# Tuning a nanobody against the ribonuclease VapC

The surface this nanobody covers is a mostly helical patch of VapC, a ribonuclease from Enterobacterales. It combines leucine, methionine, phenylalanine and alanine side chains with polar residues and exposed backbone. Whenever I say a design binds better or worse, that is a computed prediction, as are the structures, and none of it is measured.

Target sequence: MYMFDTNTVSHLFRQHPQVLNVMEKLPPSAVCISSVTEAELLYGVAKRRNKALQSMVEAFLAAVTVYAWDSEAARCYGEMRATMERKGKIMGAIDQLIAAHAQSRGATLVTNDRAFAMVPGLAVEDWTR

Starting nanobody (VHH): QVQLQESGGGLVQAGGSLRLSCAASGRTDNIWEMGWFRKAPGKEREFVAAINWIKGNTYYADSVKGRFAFSRDNAKNTVYLQMNSLKPEDTAVYYCVALNWFLPIEFVNSESLYWGQGTQVTVSS

Predicted complex (target, then binder):
């Protein structure tokens, strides 16, 4: 199970060649997003007021598996945040919610943001490289 | 990989109807969308219609909305394009396409689609 962050979804929408190459080898059931990523995509649509972007986001959300950010994600988040703060590691709030959700699901987080490397035990892949 | 075979093209009078078929074979377990493009002489290929394979949502180009209807038969791995109220401007080669990723077909680069061989539709005035 691969969980996309918002950046990876954006690369997909711009048809990044390496992202497309990996995607086309996978069944639809292998890909998911957090409802946090869903919220960021919907914010992007509301902010930019672009009909092509709206159409792409609507189509993507209609077919991709979206997991609600739940109590198990919250449990992972509390432990992860506390551990990282004790180590002096700072991560943006949205990124930390997504990292915790991927970990709670045993999913591999797909992102090109190197900040996620600071999360202990999180499986991370970068499909842009 | 997936292979696509179109049928149902032909010659029709303006205002008439045709039904195009596209049968999918080979690898079909990773299809996200199927759709139709068309190519008229002297024009670029244009998007016509698509269906999301999982949710069943349909999408149409503005030029065909209300006249064309997309449907599928999952048991036969076949999609249909019902074309009504045909106009001479609808004259083109119609291509069935399939997409393995999760994007609307109308925005995808043509080299990223699986293409059928095409079927000619000719609408006389």
């Amino acid at each position: 199970m691969y969980m996309f962050d918002t950046n990876t979804v954006s690369h997909l929408f711009r048809q990044h060649p390496q992202v497309l190459n990996v995607m086309e080898k996978l069944p639809p059931s292998a890909v998911c997003i957090s409802s946090v990523t869903e919220a960021e995509l919907l914010y992007g649509v509301a902010k930019r007021r672009n009909k092509a972007l709206q159409s792409m986001v609507e189509a993507f959300l209609a077919a991709v598996t979206v997991y609600a950010w739940d109590s198990e994600a919250a449990r992972c988040y509390g432990e992860m945040r506390a551990t990282m703060e004790r180590k002096g590691k700072i991560m943006g709030a949205i990124d930390q919610l997504i990292a915790a959700h991927a970990q709670s699901r045993g999913a591999t987080l797909v992102t090109n943001d190197r900040a996620f490397a600071m999360v202990p035990g999180l499986a991370v892949e970068d499909w842009t490289r | 990989q997936v292979q696509l075979q179109e049928s149902g093209g032909g010659l029709v009078q303006a205002g008439g109807s045709l039904r195009l078929s596209c049968a999918a074979s080979g690898r079909t377990d990773n299809i996200w969308e199927m759709g139709w493009f068309r190519k008229a002489p002297g024009k670029e290929r244009e998007f016509v219609a698509a269906i999301n394979w999982i949710k069943g949502n349909t999408y149409y180009a503005d030029s065909v909305k209300g006249r064309f209807a997309f449907s599928r038969d999952n048991a036969k791995n076949t999609v249909y394009l019902q074309m009504n109220s045909l106009k001479p401007e609808d004259t083109a080669v119609y291509y069935c396409v399939a997409l393995n990723w999760f994007l609307p077909i109308e925005f995808v680069n043509s080299e990223s689609l699986y293409w059928g061989q095409g079927t000619q539709v000719t609408v006389s005035s």

Numbering runs sequentially along each chain, with no antibody scheme. Every swap is in the binder, and each step is compared with the best design so far, which I call the reference.

## Step 1: R27P and F107S

Applied to this binder, R27P and F107S together are predicted to be detrimental to binding. In the reference, Arg27 in CDR1 only grazes the target's Lys25. Phe107 in CDR3 rests against target Ala52 and Ser55, and its backbone hydrogen-bonds to Gln15.

The variant cannot be placed reliably on the target. Proline restricts the backbone and serine gives up a broad nonpolar surface, so either could be responsible. Neither swap is kept.

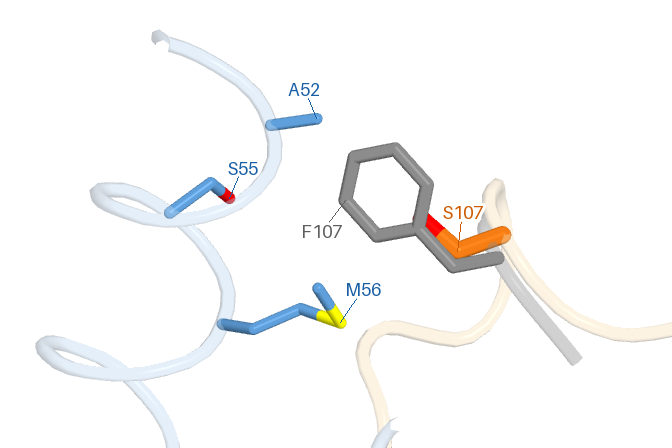
F107S near target Ala52, Ser55 and Met56, with the old side chain gray, the new one orange and target residues blue. In every panel, a dashed line is a polar contact in that particular model; the text counts only contacts that most of the models share.

## Step 2: V108N

When V108N is applied, the predicted hold on the target weakens. Val108 in CDR3 makes only a glancing contact with the target's Gln15, yet the asparagine variant has no dependable bound structure. So small a contact doesn't explain the result, though valine may help shape the loop. Val108 stays.

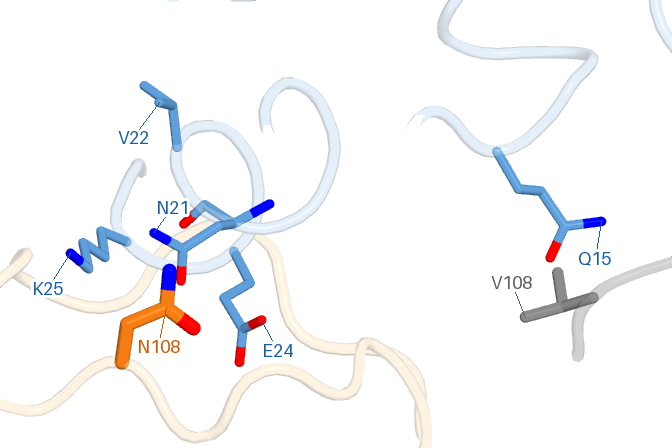
V108N, laid onto the earlier design's pose, near target Gln15, Asn21, Val22, Glu24 and Lys25.

## Step 3: F102S

F102S probably makes a worse binder, going by the prediction. Phe102 in CDR3 lies against the target's Ala59, Phe60 and Ala63, a nonpolar stretch of helix well suited to an aromatic ring. With serine, the binding position becomes uncertain. A small hydroxyl side chain presumably leaves that surface uncovered, and the reference keeps Phe102.

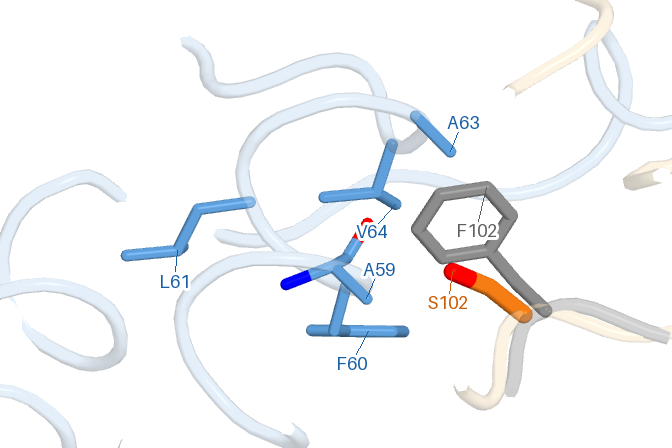
F102S beside target Ala59, Phe60, Leu61, Ala63 and Val64.

## Step 4: R27N

In this binder, R27N is predicted to be neutral. Arg27 brushes the target's Lys25, whereas asparagine makes no lasting contact. The long, charged side chain seems to contribute little here, but with nothing gained the reference is unchanged.

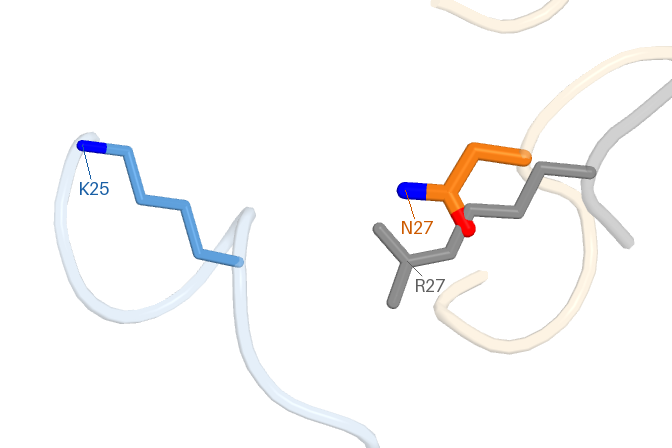
R27N near target Lys25.

## Step 5: F102I and E111P

With F102I and E111P applied, binding is expected to weaken. Both sit in CDR3, where Phe102 covers target Ala59, Phe60 and Ala63, and Glu111 has no stable contact.

No trustworthy pose emerges for the variant. Isoleucine stays hydrophobic but lacks the flat ring, while proline could distort the loop without touching the target. I can't separate those effects, and both swaps are dropped.

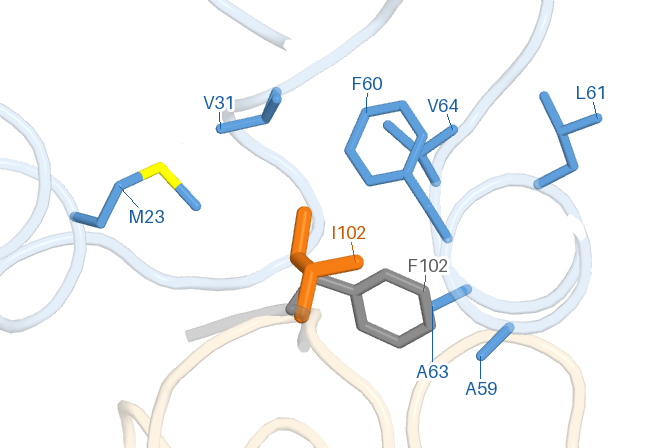
F102I among target Met23, Val31, Ala59, Phe60, Ala63 and Val64.

## Step 6: I54L

I54L gives what is predicted to be a far better binder. Ile54 in CDR2 leans on the target's Pro28, and leucine keeps that contact while also reaching Ser29. Nearby, the hydrogen bond to the backbone of target Ala62 passes from binder Lys55 to Asn57.

The two side chains are the same size, but leucine branches one carbon farther from the backbone. That shape plausibly lets CDR2 settle more comfortably against the target. This design becomes the reference.

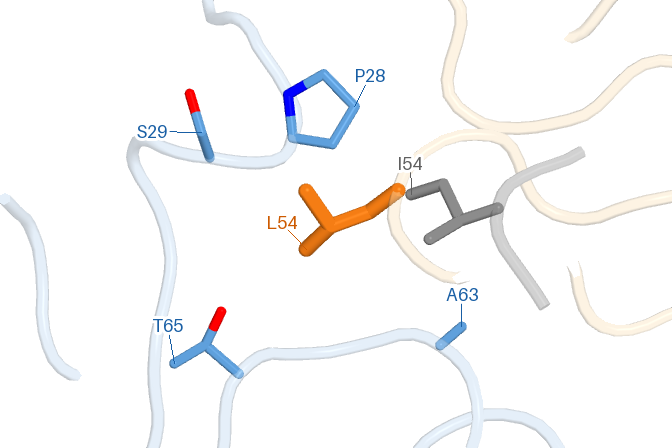
I54L with target Pro28, Ser29, Ala63 and Thr65.

## Step 7: N109R

Applied to the new reference, N109R is predicted to be neutral for binding. Asn109 in CDR3 only skims the target's Gln15 in this design, and arginine does the same. The extra length and positive charge appear to find no useful partner, so Asn109 stays.

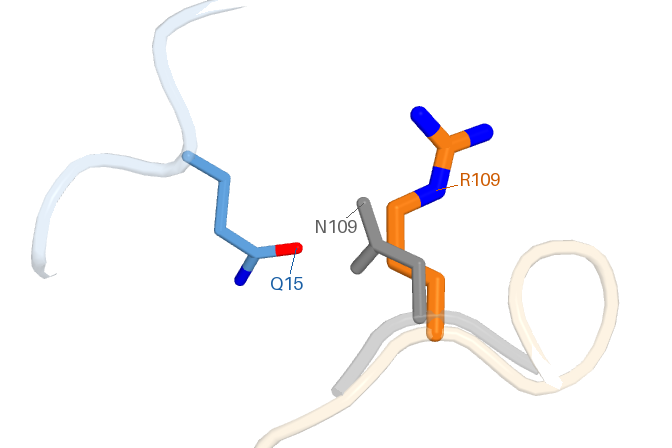
N109R near target Gln15.

## Step 8: F102I and F107H

When F102I and F107H are applied, the modelled interaction weakens. Ile102 keeps target Phe60 and Ala63, loses Ala59, and picks up Leu12 and Val64. Phe107 has a backbone hydrogen bond to target Gln15 and lies against Ala52, Ser55 and Met56, whereas His107 merely grazes Gln15 and Ser55.

Isoleucine can evidently occupy the nonpolar site, though perhaps less well than a ring. The more polar histidine may also be a poor match for Met56. The blame can't be assigned to either alone, and neither is kept.

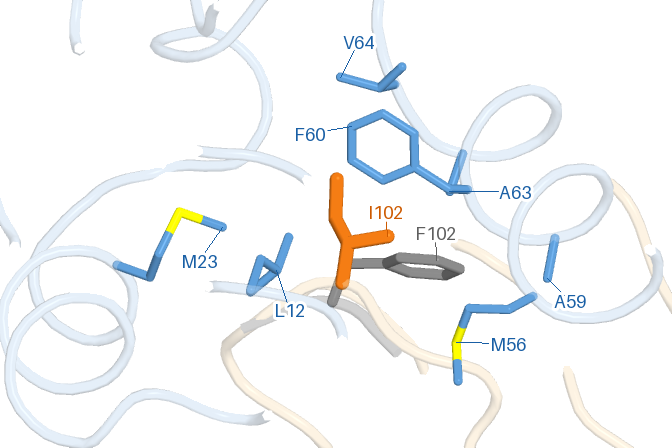
F102I surrounded by target Leu12, Met23, Met56, Ala59, Phe60, Ala63 and Val64.

## Step 9: D29L

D29L is predicted to make a far worse binder. At this CDR1 position, aspartate and leucine both make only marginal contact with the target's Pro27 and Pro28. Binder Asn30 even gains packing against target Glu24 and Leu26.

These contacts don't account for such a large drop. Aspartate often stabilizes turns, and leucine may be left exposed to water, but both ideas are guesses. Asp29 stays.

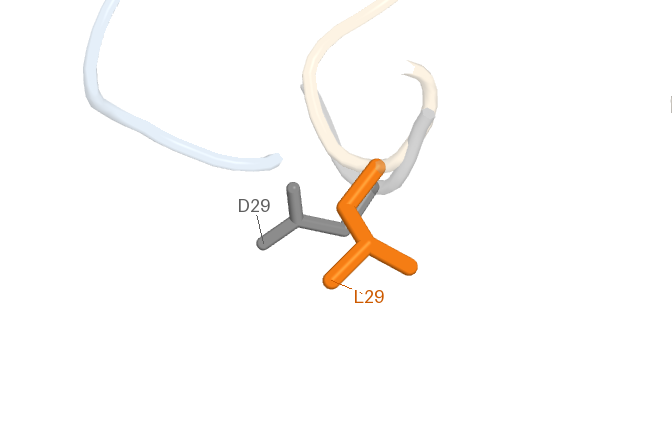
D29L, with no target residue close enough to be drawn.

## Step 10: N52I and N57Q

Applied together, N52I and N57Q are predicted to be strongly beneficial for binding. Both are in CDR2. Asn52 touches only the target's Ala63, while isoleucine spreads across Ala59, Ala62 and Ala63. Gln57 rests against target Ala62 in place of the hydrogen bond Asn57 makes to its backbone.

Binder Leu54 also trades target Ser29 for Ala63 and Val64, while Lys55 loses its contact with Ala63 and Phe107 with Ser55. Alanines leave a shallow, nonpolar helix face, which should suit isoleucine better than an amide. Still, this step can't divide the credit. Both swaps enter the reference.

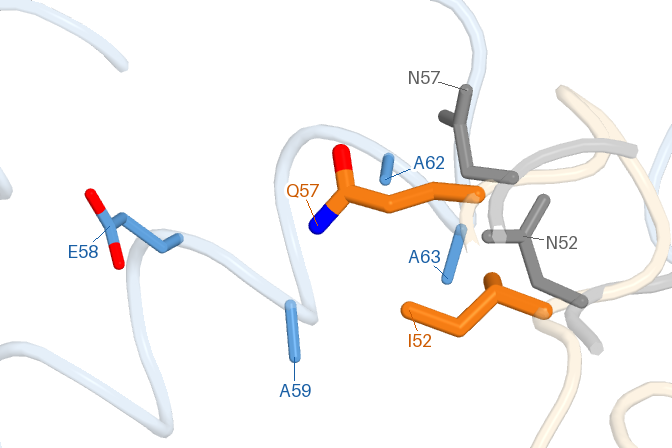
N52I and N57Q beside target Glu58, Ala59, Ala62 and Ala63.

## Step 11: L103F

With L103F applied, predicted binding stays about the same. Leu103 in CDR3 sits against the target's Phe13 and Gln15, and phenylalanine adds Met56.

Elsewhere, binder Lys55 gains a backbone hydrogen bond to target Ala62, Trp101 trades Gln15 for Glu24, and Phe102 reaches Leu12. However, Pro104 loses target Ala59 and Phe107 loses its hydrogen bond to Gln15. The larger ring seems to redistribute contacts without improving the fit, so Leu103 stays.

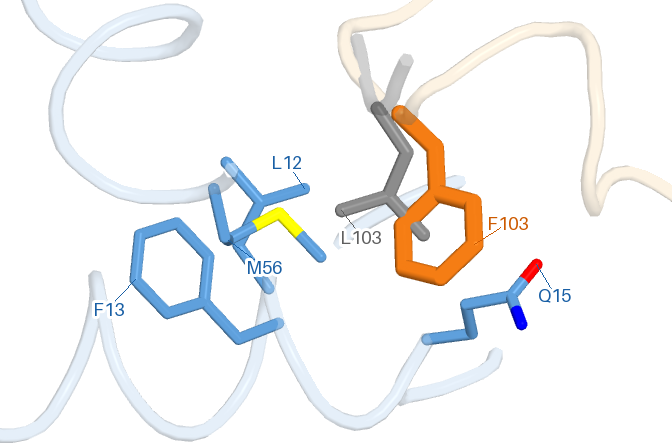
L103F with target Leu12, Phe13, Gln15 and Met56.

## Step 12: I52T and S112L

I52T with S112L is expected to be a far worse binder. Of the target's three alanines under Ile52, threonine retains only Ala63. Binder Leu54 slips off target Ala63 and Val64 and returns to Ser29.

In CDR3, Ser112 has no steady partner, and leucine only brushes target Gln15 and Leu20. Binder Leu103 gains target Met56 and Phe107 gains Ala52. The lost CDR2 packing looks the likelier cause, though a paired swap can't establish that. The reference stands.

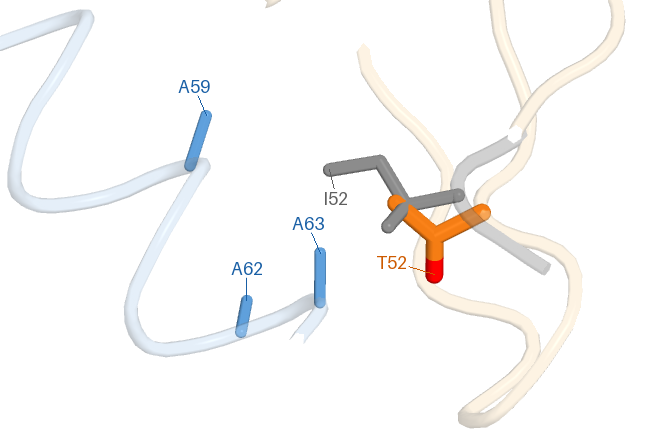
I52T beside target Ala59, Ala62 and Ala63.

## Step 13: W101F

In this binder, W101F is predicted to be detrimental. Trp101 in CDR3 spans the target's Gln15, Leu20 and Met23. Phenylalanine keeps Leu20 and Met23 but no longer reaches Gln15, and binder Pro104 loses target Ala59. The site apparently benefits from the full breadth of tryptophan's fused rings, so Trp101 stays.

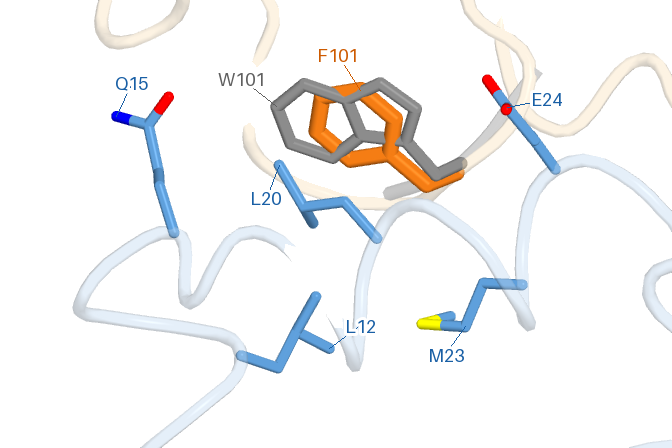
W101F among target Leu12, Gln15, Leu20, Met23 and Glu24.

## Step 14: I52T

When I52T is applied alone, predicted binding weakens sharply. Thr52 again gives up the target's Ala59 and Ala62, and binder Leu54 again leaves Ala63 and Val64 for Ser29. New contacts from binder Trp101 to target Leu12 and from Leu103 to Met56 don't compensate.

This swap is therefore enough to cause a large drop without S112L. Threonine branches like isoleucine but is shorter and carries a hydroxyl, which suggests that nonpolar reach is what matters. Ile52 stays.

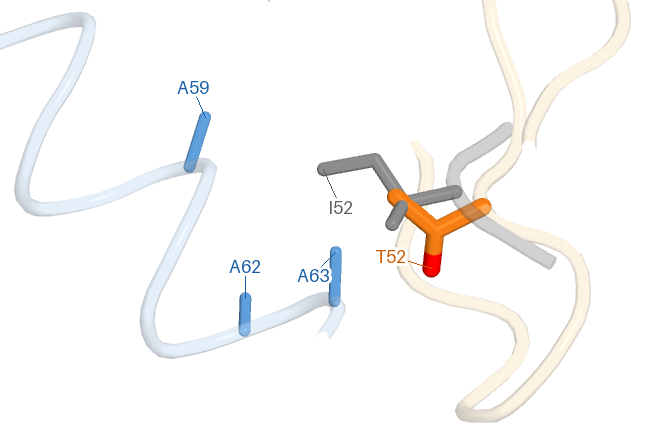
I52T as a single swap, with target Ala59, Ala62 and Ala63.

## Step 15: I52T and F107Y

I52T with F107Y makes a far worse binder in the prediction. Thr52 touches only the target's Ala63, with the same surrounding shifts as in step 14. Tyr107 behaves like phenylalanine, keeping the backbone hydrogen bond to target Gln15 and the contact with Met56.

Since I52T alone gives a large drop, there is no need to blame tyrosine, though it offers no rescue. Neither swap is kept.

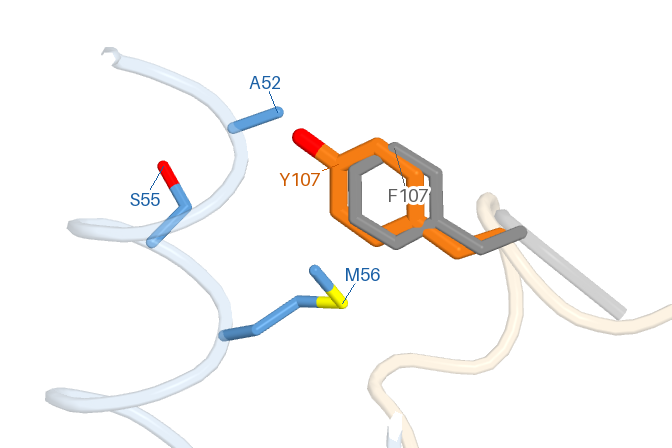
F107Y near target Ala52, Ser55 and Met56.

## Step 16: F107L

Applied to this binder, F107L is predicted to be neutral. Phe107 hydrogen-bonds through its backbone to the target's Gln15 and lies against Met56, while leucine only grazes both. Binder Leu103 picks up Met56 as Pro104 loses Met56 and Ala59.

Neither the ring nor that hydrogen bond appears essential here, perhaps because Leu103 partly compensates. The reference keeps Phe107.

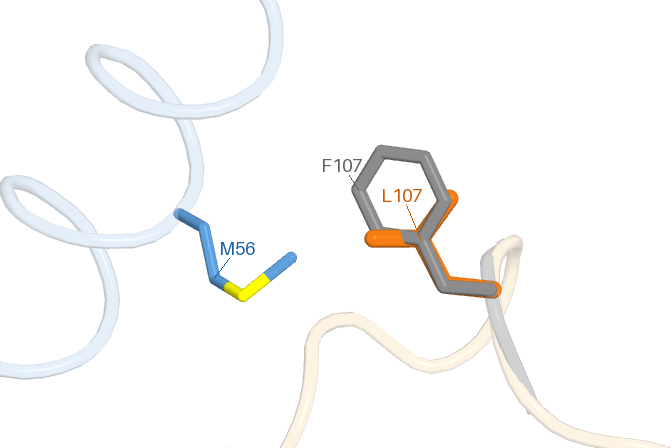
F107L near target Met56.

## What this target wants from a binder

The best design comes from step 10 and carries N52I, I54L and N57Q. It is predicted to bind far better than the starting nanobody, with a confidently modelled interface.

Final sequence: QVQLQESGGGLVQAGGSLRLSCAASGRTDNIWEMGWFRKAPGKEREFVAAIIWLKGQTYYADSVKGRFAFSRDNAKNTVYLQMNSLKPEDTAVYYCVALNWFLPIEFVNSESLYWGQGTQVTVSS

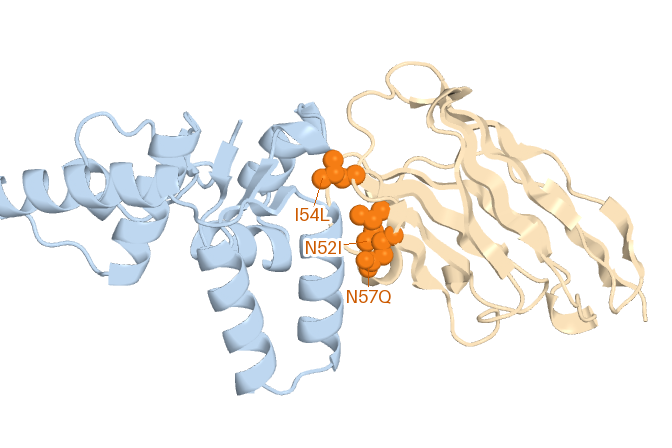
The final complex, with the target pale blue, the binder pale orange and side chains that differ from the start as orange spheres.

In CDR2, the predictions favor well-shaped aliphatic side chains: Ile52 across the target's Ala59, Ala62 and Ala63, and Leu54 against Pro28, Ala63 and Val64. Binder Lys55 adds hydrogen bonds to the backbone of target Leu61 and Val64. Gln57 rests on Ala62, though its own contribution is never isolated.

In CDR3, they favor large aromatics: Trp101 over target Gln15, Leu20 and Met23, and Phe102 over Ala59, Phe60 and Ala63. Binder Leu103, Pro104 and Phe107 extend the nonpolar cover, and leucine or phenylalanine serves about equally at 103 and 107.

In CDR1, Trp32 covers target Met23, Pro27, Pro28 and Val31, while Arg27, Asn30 and Trp32 hydrogen-bond to the target's backbone. Of these binder positions only 27 is varied, and it tolerates asparagine in the starting design.

The predictions argue against small polar residues at binder positions 52 and 102, and against a smaller ring at 101. They also disfavor D29L and V108N, so a residue with little target contact is not automatically safe to swap.